# Designing a nanobody against a YolD-like protein

The target is a YolD-like family protein from Lysinibacillus, or possibly one domain of it.

Target sequence: MFLFKGEMNGTMAMLQLKKVHLERDEFELEEIAYALSEAKEEGKIKVFIVHQQQEPLTGMVMKMDANTKLIHIQNEAGDVYKVHFLDILEVLSAE

Starting nanobody: QVQLVETGGGLVQAGGSLRLSCVASGGTENLFSMGWFRQAPGKERDFVAGILLIIGYTYYQDSVKGRFTISRDNAKNTVYLQMNSLKPEDTAVYYCKARERGSRGRPILSAVWGRGTLVTVSS

Predicted starting complex, target first:
Amino acid sequence: MFLFKGEMNGTMAMLQLKKVHLERDEFELEEIAYALSEAKEEGKIKVFIVHQQQEPLTGMVMKMDANTKLIHIQNEAGDVYKVHFLDILEVLSAE
Amino acid sequence: QVQLVETGGGLVQAGGSLRLSCVASGGTENLFSMGWFRQAPGKERDFVAGILLIIGYTYYQDSVKGRFTISRDNAKNTVYLQMNSLKPEDTAVYYCKARERGSRGRPILSAVWGRGTLVTVSS
């Protein structure tokens, strides 16, 4: 599992990590993709459970990049995390 | 109301290839995902391959990985299933499935299915 960090003001360094992606059935993949798309369209802050991360990621979906399969999530501090679609396990309401 | 029409089924020898097409029509701008399922006689309908259109992600049942490829032609609202190295156990009716995005705050819509196209792989 990898968590990619964007190179934006107030953000973290880009990490090059060995990628390990969970395999899920077609229903689970469809539901996660839909939840991400909905979160982006609504512009709402969500809580993301990320594979092999102990802490949830809280933020807004800024982009779903079809070329890289990375989901760009910006937290309240303005940091941008680039998370592979397969590494997002759950999309939860922030409140 | 999205409607799906499958074509390309037929009889083929083991080791052969077929390409299935699924053409979507009728309100296709909200298509969210498309995929292929198959049903052999006396069995449940099983997932074969899918594509999540918004993120461009393709995924496959383990038994077809490396042999089958799902792809799309955005200009024609068409999804293809290229089936190579066919085996007798691939014999089935192949169904195209699609799902549409719902309105804001609503769940993803129920799946729409095509009529199916028969693929027979002889020994």
């Amino acid at each position: 599992m990898f968590l990619f960090k964007g190179e934006m003001n107030g953000t973290m360094a880009m990490l090059q990590l060995k990628k390990v992606h969970l395999e899920r059935d077609e229903f689970e993949l469809e539901e996660i993709a839909y939840a991400l798309s909905e979160a982006k369209e609504e512009g709402k802050i969500k809580v993301f459970i990320v594979h092999q991360q102990q802490e949830p990621l809280t933020g807004m979906v800024m982009k779903m990049d079809a070329n890289t399969k990375l989901i760009h999530i910006q937290n309240e501090a303005g940091d941008v995390y680039k998370v592979h679609f397969l590494d997002i396990l759950e999309v939860l309401s922030a409140e | 109301q999205v409607q799906l029409v499958e074509t390309g089924g037929g009889l083929v020898q083991a080791g052969g290839s077929l390409r299935l097409s699924c053409v979507a029509s009728g309100g296709t701008e909200n298509l969210f995902s498309m995929g292929w399922f198959r049903q052999a006689p006396g069995k449940e309908r099983d997932f074969v391959a899918g594509i999540l259109l918004i993120i461009g992600y393709t995924y496959y049942q383990d038994s077809v990985k490396g042999r089958f490829t799902i792809s799309r032609d955005n200009a024609k609202n068409t999804v293809y299933l290229q089936m190579n190295s066919l085996k007798p156990e691939d014999t089935a009716v192949y169904y195209c499935k699609a799902r549409e995005r719902g309105s804001r705050g609503r769940p993803i819509l129920s799946a729409v299915w095509g009529r199916g196209t028969l693929v027979t792989v002889s020994s």

The target's site includes an acidic helical stretch (E26, E30, E31, E38), the greasy side chains L29, A33, Y34, F85 and L86, and the strand residues M64, K69 and I71. Numbering is sequential along each chain, with no antibody scheme applied. Every structure and outcome here is computed, not measured.

Each mutant is built on the running best and compared with it. Mutations are always in the nanobody.

1. S33->R appears, in the model, to compromise binding severely. In CDR1, S33 rests against the target's E30 and hydrogen bonds to it, whereas the mutant finds no reliable pose. Arginine complements the charge of glutamate, but is probably too long for this spot.

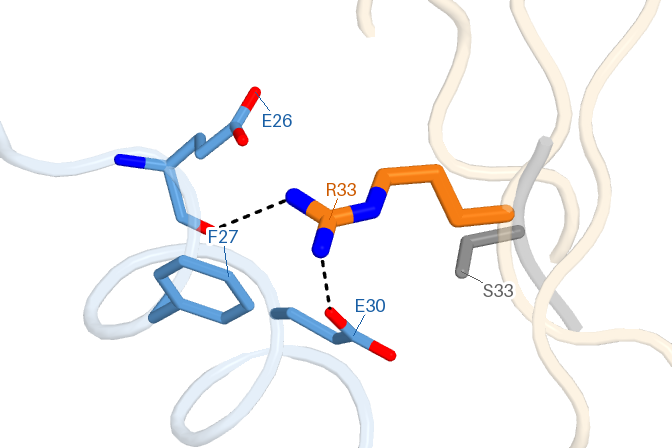
S33->R near the target's E26, F27 and E30, with the old side chain gray, the new one orange and target residues blue. Each close-up shows one of several predicted models, with close polar atoms joined by dashes; the text follows the consensus of the predictions, so the two can differ.

2. G102->N + I108->T is predicted to be highly detrimental. Both CDR3 residues meet the target's Y34, G102 by a backbone hydrogen bond and I108 by packing, and the mutant's placement is uncertain. Losing glycine's flexibility or isoleucine's greasy surface could each be responsible.

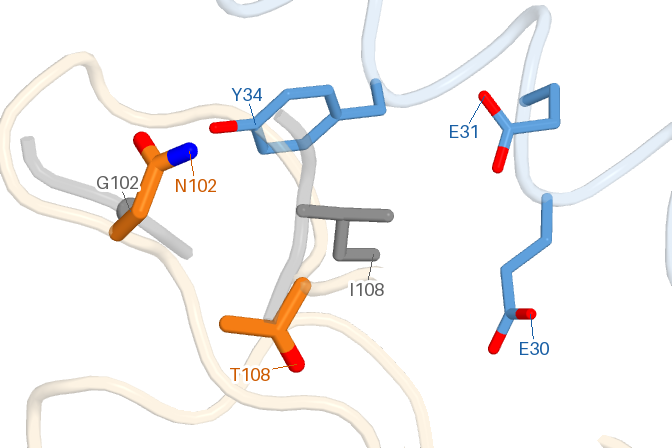
G102->N + I108->T, laid onto the earlier pose, near the target's E30, E31 and Y34.

3. Our model estimates that I54->A diminishes binding. I54, in CDR2, lies against the target's M64, and with alanine the model cannot settle on a pose. A methyl group is likely too short to maintain that hydrophobic contact.

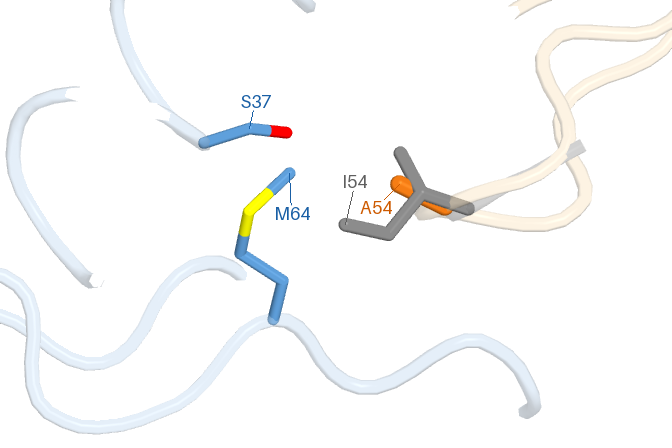
I54->A beside the target's S37 and M64.

4. With I55->L + P107->G, the nanobody is expected to bind more readily. In CDR2, I55 touches the target's M64 and K69; L55 keeps M64, reaches I71 and F85, and makes a backbone hydrogen bond with K69. In CDR3, P107 only grazes the target's Y34, while G107 forms a backbone hydrogen bond with it, replacing those from G102 and R106. The nanobody's I108 also picks up E30. Leucine's wider hydrophobic reach is a plausible cause, though neither mutation is tested alone. Both are carried forward.

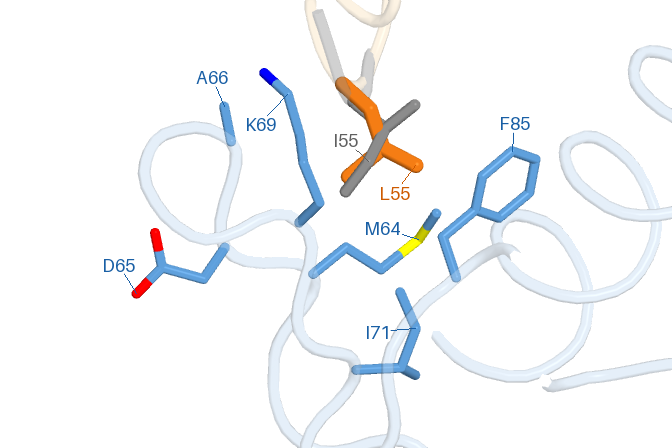
I55->L among the target's M64, D65, A66, K69, I71 and F85.

5. By the model's reckoning, L52->N is a far weaker binder than the running best. L52, in CDR2, nestles among the target's L29, E30, A33 and F85, and the mutant has no dependable pose. This mostly nonpolar patch probably cannot repay an amide for the water it must shed.

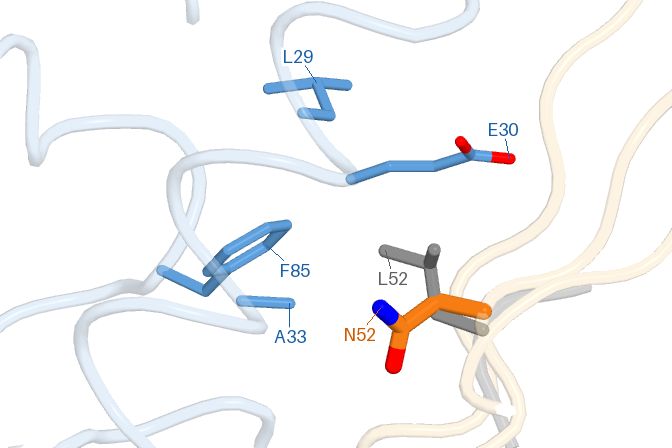
L52->N near the target's L29, E30, A33 and F85.

6. S33->G appears to reduce predicted binding. Glycine gives up serine's hydrogen bond and packing with the target's E30, and the nanobody's I108 loses touch with E30 too. Together with the arginine mutant, this suggests the position needs a side chain that is both small and polar.

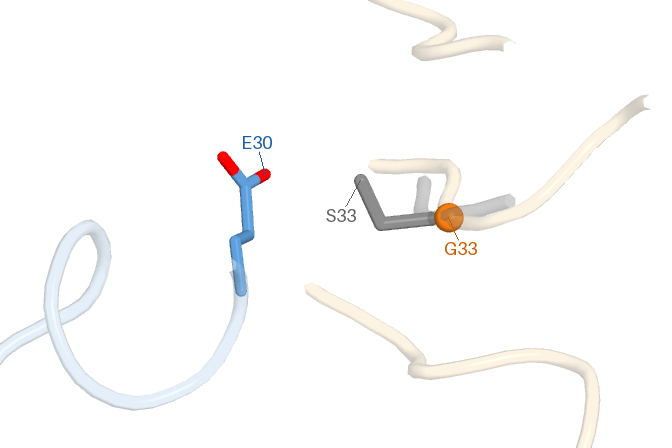
S33->G beside the target's E30.

7. Y57->R is predicted to be very damaging. The CDR2 tyrosine lies across the target's K69, F85 and L86. Arginine makes no lasting contact, and the nanobody docks differently. A positive charge seems a poor substitute for a ring between a lysine and hydrophobic side chains.

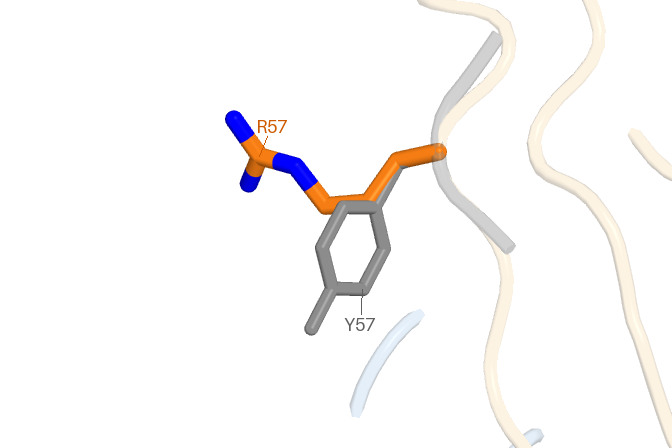
Y57->R, with the old nanobody laid onto the new pose and no target residue close enough to draw.

8. Our model estimates that L52->I boosts binding. Isoleucine keeps leucine's contacts with the target's L29, A33 and F85 but lets go of E30, while R99 in CDR3 gains a salt bridge to the target's E31. The two side chains are the same size, so a subtle change in fit may be what helps. I52 joins the running best.

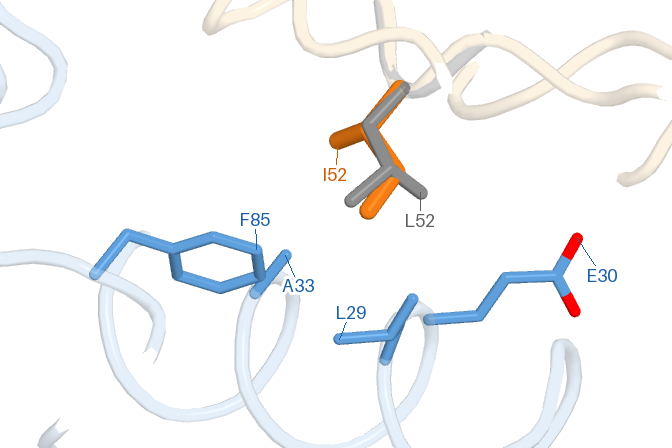
L52->I among the target's L29, E30, A33 and F85.

9. With G107->N, the nanobody is expected to bind about as before. Glycine's backbone hydrogen bond to the target's Y34 gives way to a glancing touch. Around the target's E30, the K97 salt bridge and I108 packing disappear, while I52 packing and a Y59 hydrogen bond appear. These trades may cancel, and G107 stays.

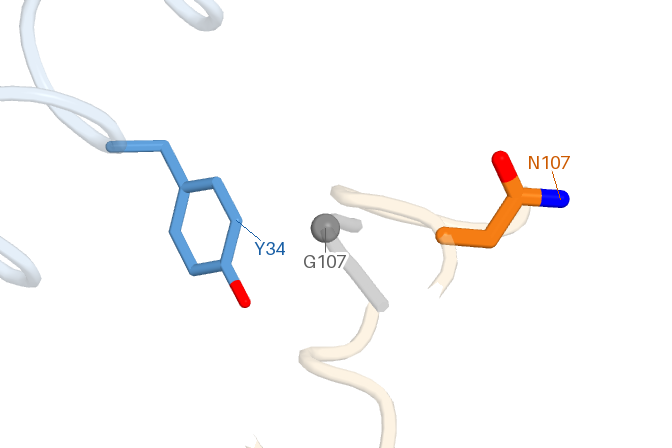
G107->N beside the target's Y34.

10. By the model's reckoning, I52->Y binds far more weakly than the running best. Isoleucine fits against the target's L29, A33 and F85, but tyrosine yields no trustworthy complex. Its ring is probably too bulky for a space that takes leucine or isoleucine.

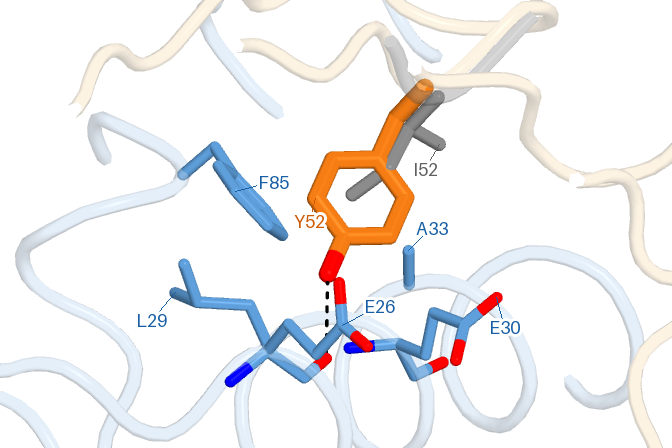
I52->Y near the target's E26, L29, E30, A33 and F85.

11. F32->M + S33->L + Y59->R appears to cut predicted binding sharply. Beforehand, F32 in CDR1 rests on the target's A33 and Y34, S33 bonds to E30, and Y59 in CDR2 leans on E26 and L29. Afterward, the model cannot place the nanobody with confidence. Losing the serine fits the earlier mutants at that position, but the blame cannot be divided.

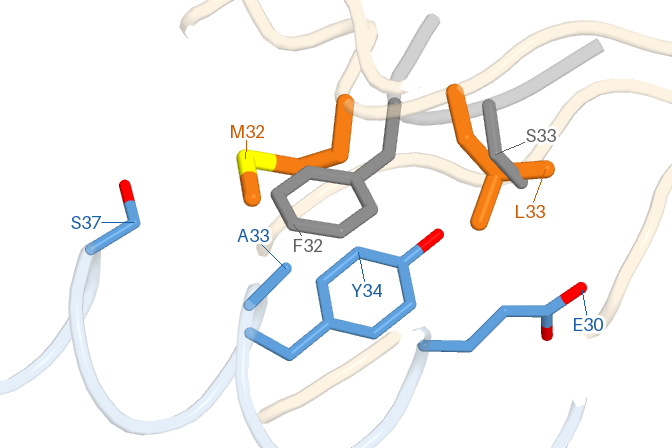
F32->M + S33->L near the target's E30, A33, Y34 and S37.

12. Y59->N is predicted to be beneficial. Tyrosine's packing against the target's E26 and L29 is exchanged for a hydrogen bond to E26, and the nanobody's I52 now touches E30. A compact amide may suit this acidic part of the helix better than a large ring. N59 is kept.

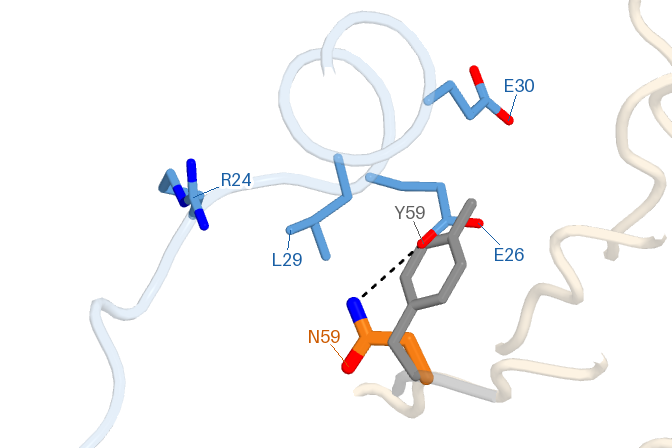
Y59->N near the target's R24, E26, L29 and E30.

13. Our model estimates that Y57->F leaves binding essentially unchanged. Phenylalanine covers the target's K69, F85 and L86 just as tyrosine does, suggesting that the ring does the work and the hydroxyl is dispensable. The running best retains Y57.

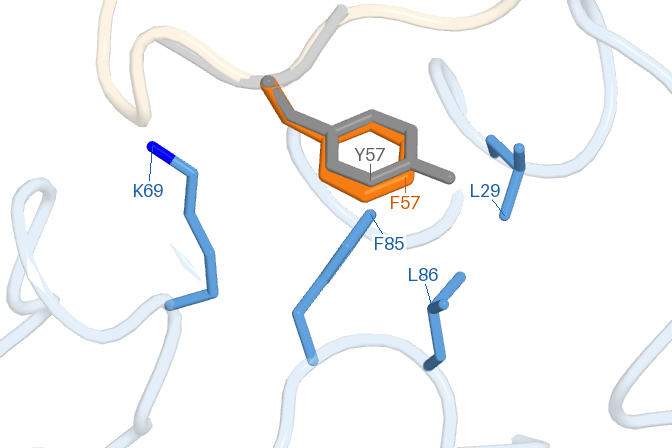
Y57->F against the target's L29, K69, F85 and L86.

14. With L53->P + G56->D + Y57->F, all in CDR2, the nanobody is expected to bind more readily. Position 53 has no persistent target contact before or after. G56 only brushes the target's K69, whereas D56 makes a backbone hydrogen bond with it, and F57 adds L29 to the ring's partners, although I52 loses F85.

CDR3 adjusts as well: R99 bonds to the backbone of the target's F27, I108 meets E31, and G102 takes over the Y34 hydrogen bond from G107. Since Y57->F alone looks neutral, the gain presumably involves P53 or D56, perhaps by shaping the loop. All three mutations are carried forward.

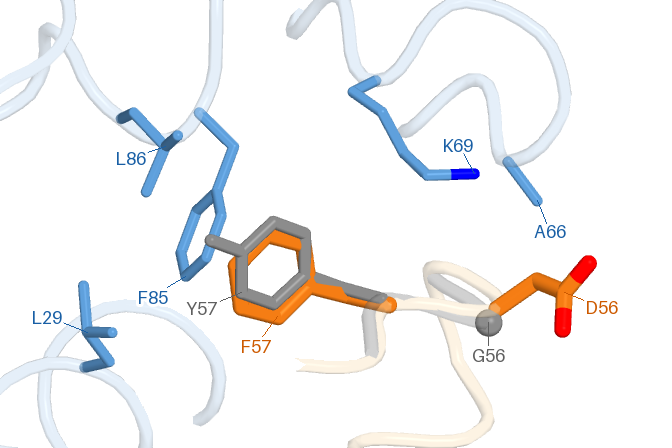
G56->D + Y57->F near the target's L29, A66, K69, F85 and L86.

15. By the model's reckoning, F32->I is a weaker binder than the running best. Isoleucine keeps the target's Y34 but swaps A33 for E30. Elsewhere, the nanobody's I52, F57 and K97 lose E30, L29 and F27, respectively. New contacts, including an R101 salt bridge to the target's E41, apparently do not compensate. The flat ring may simply seat better on the helix.

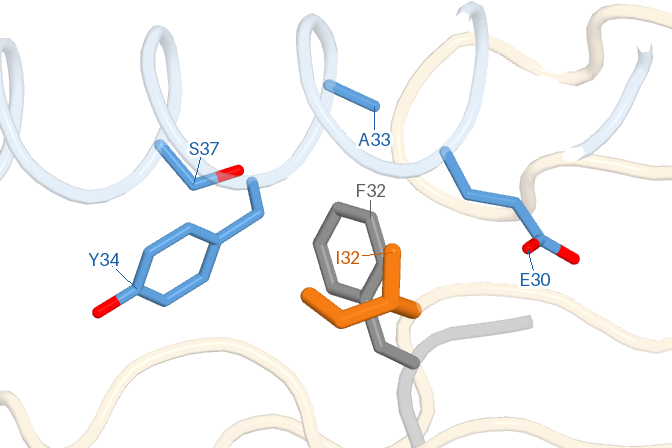
F32->I beside the target's E30, A33, Y34 and S37.

16. F32->M + I52->F appears, in the model, to compromise binding heavily. F32 sits on the target's A33 and Y34, and I52 on L29, E30 and A33, but the mutant's pose is unresolved. Crowding at position 52 would echo the tyrosine mutant, though losing the ring at 32 may also contribute.

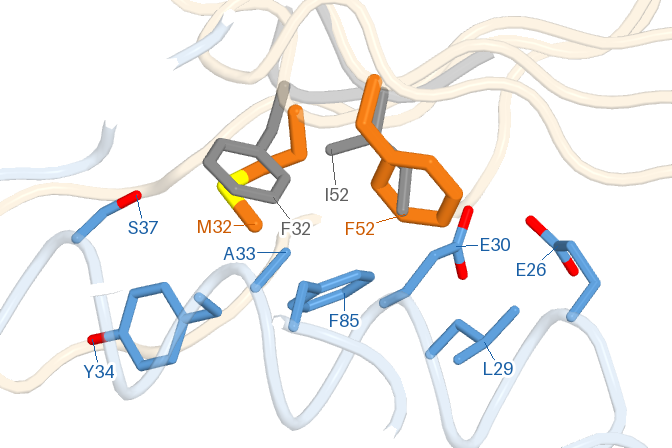
F32->M + I52->F near the target's E26, L29, E30, A33, Y34, S37 and F85.

The overall best is mutant 14, which carries L52->I + L53->P + I55->L + G56->D + Y57->F + Y59->N + P107->G. It has a confidently modelled interface and is predicted to bind far better than the starting nanobody.

Final nanobody: QVQLVETGGGLVQAGGSLRLSCVASGGTENLFSMGWFRQAPGKERDFVAGIIPILDFTNYQDSVKGRFTISRDNAKNTVYLQMNSLKPEDTAVYYCKARERGSRGRGILSAVWGRGTLVTVSS

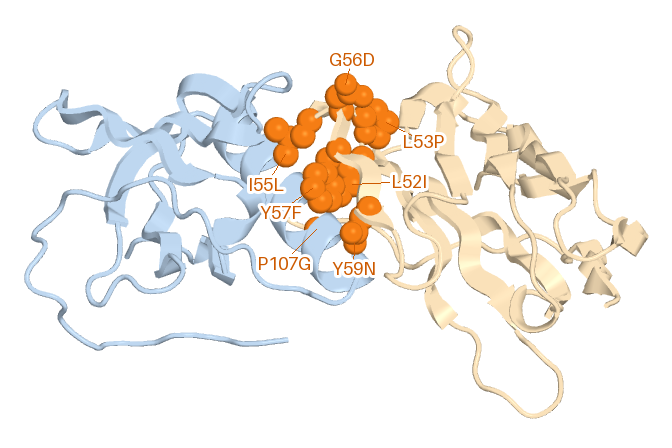
The final complex, with the target pale blue, the nanobody pale orange and side chains that differ from the start as orange spheres.

So what does this target want? The predictions favor well-fitted hydrophobic side chains in CDR2: isoleucine at 52 against the target's L29 and A33, isoleucine at 54 on M64, and an aromatic ring at 57 over K69, F85 and L86. Leucine at 55 reaches M64, I71 and F85, though it, P53, D56 and G107 are supported only as parts of combinations.

Along the acidic helix, the predictions favor small polar partners, S33 for the target's E30 and N59 for E26, alongside phenylalanine at 32 on A33 and Y34. The nanobody's K97 and R99, never mutated here, supply salt bridges, while G102 and I108 hold Y34.

The changes to avoid, on these predictions, are asparagine or a bulky ring at 52, trimming 54 to alanine, replacing S33 or F32, and mutating G102 and I108 together. The target's acidity is no general invitation to add positive charge: arginine at either 33 or 57 brings a large predicted loss.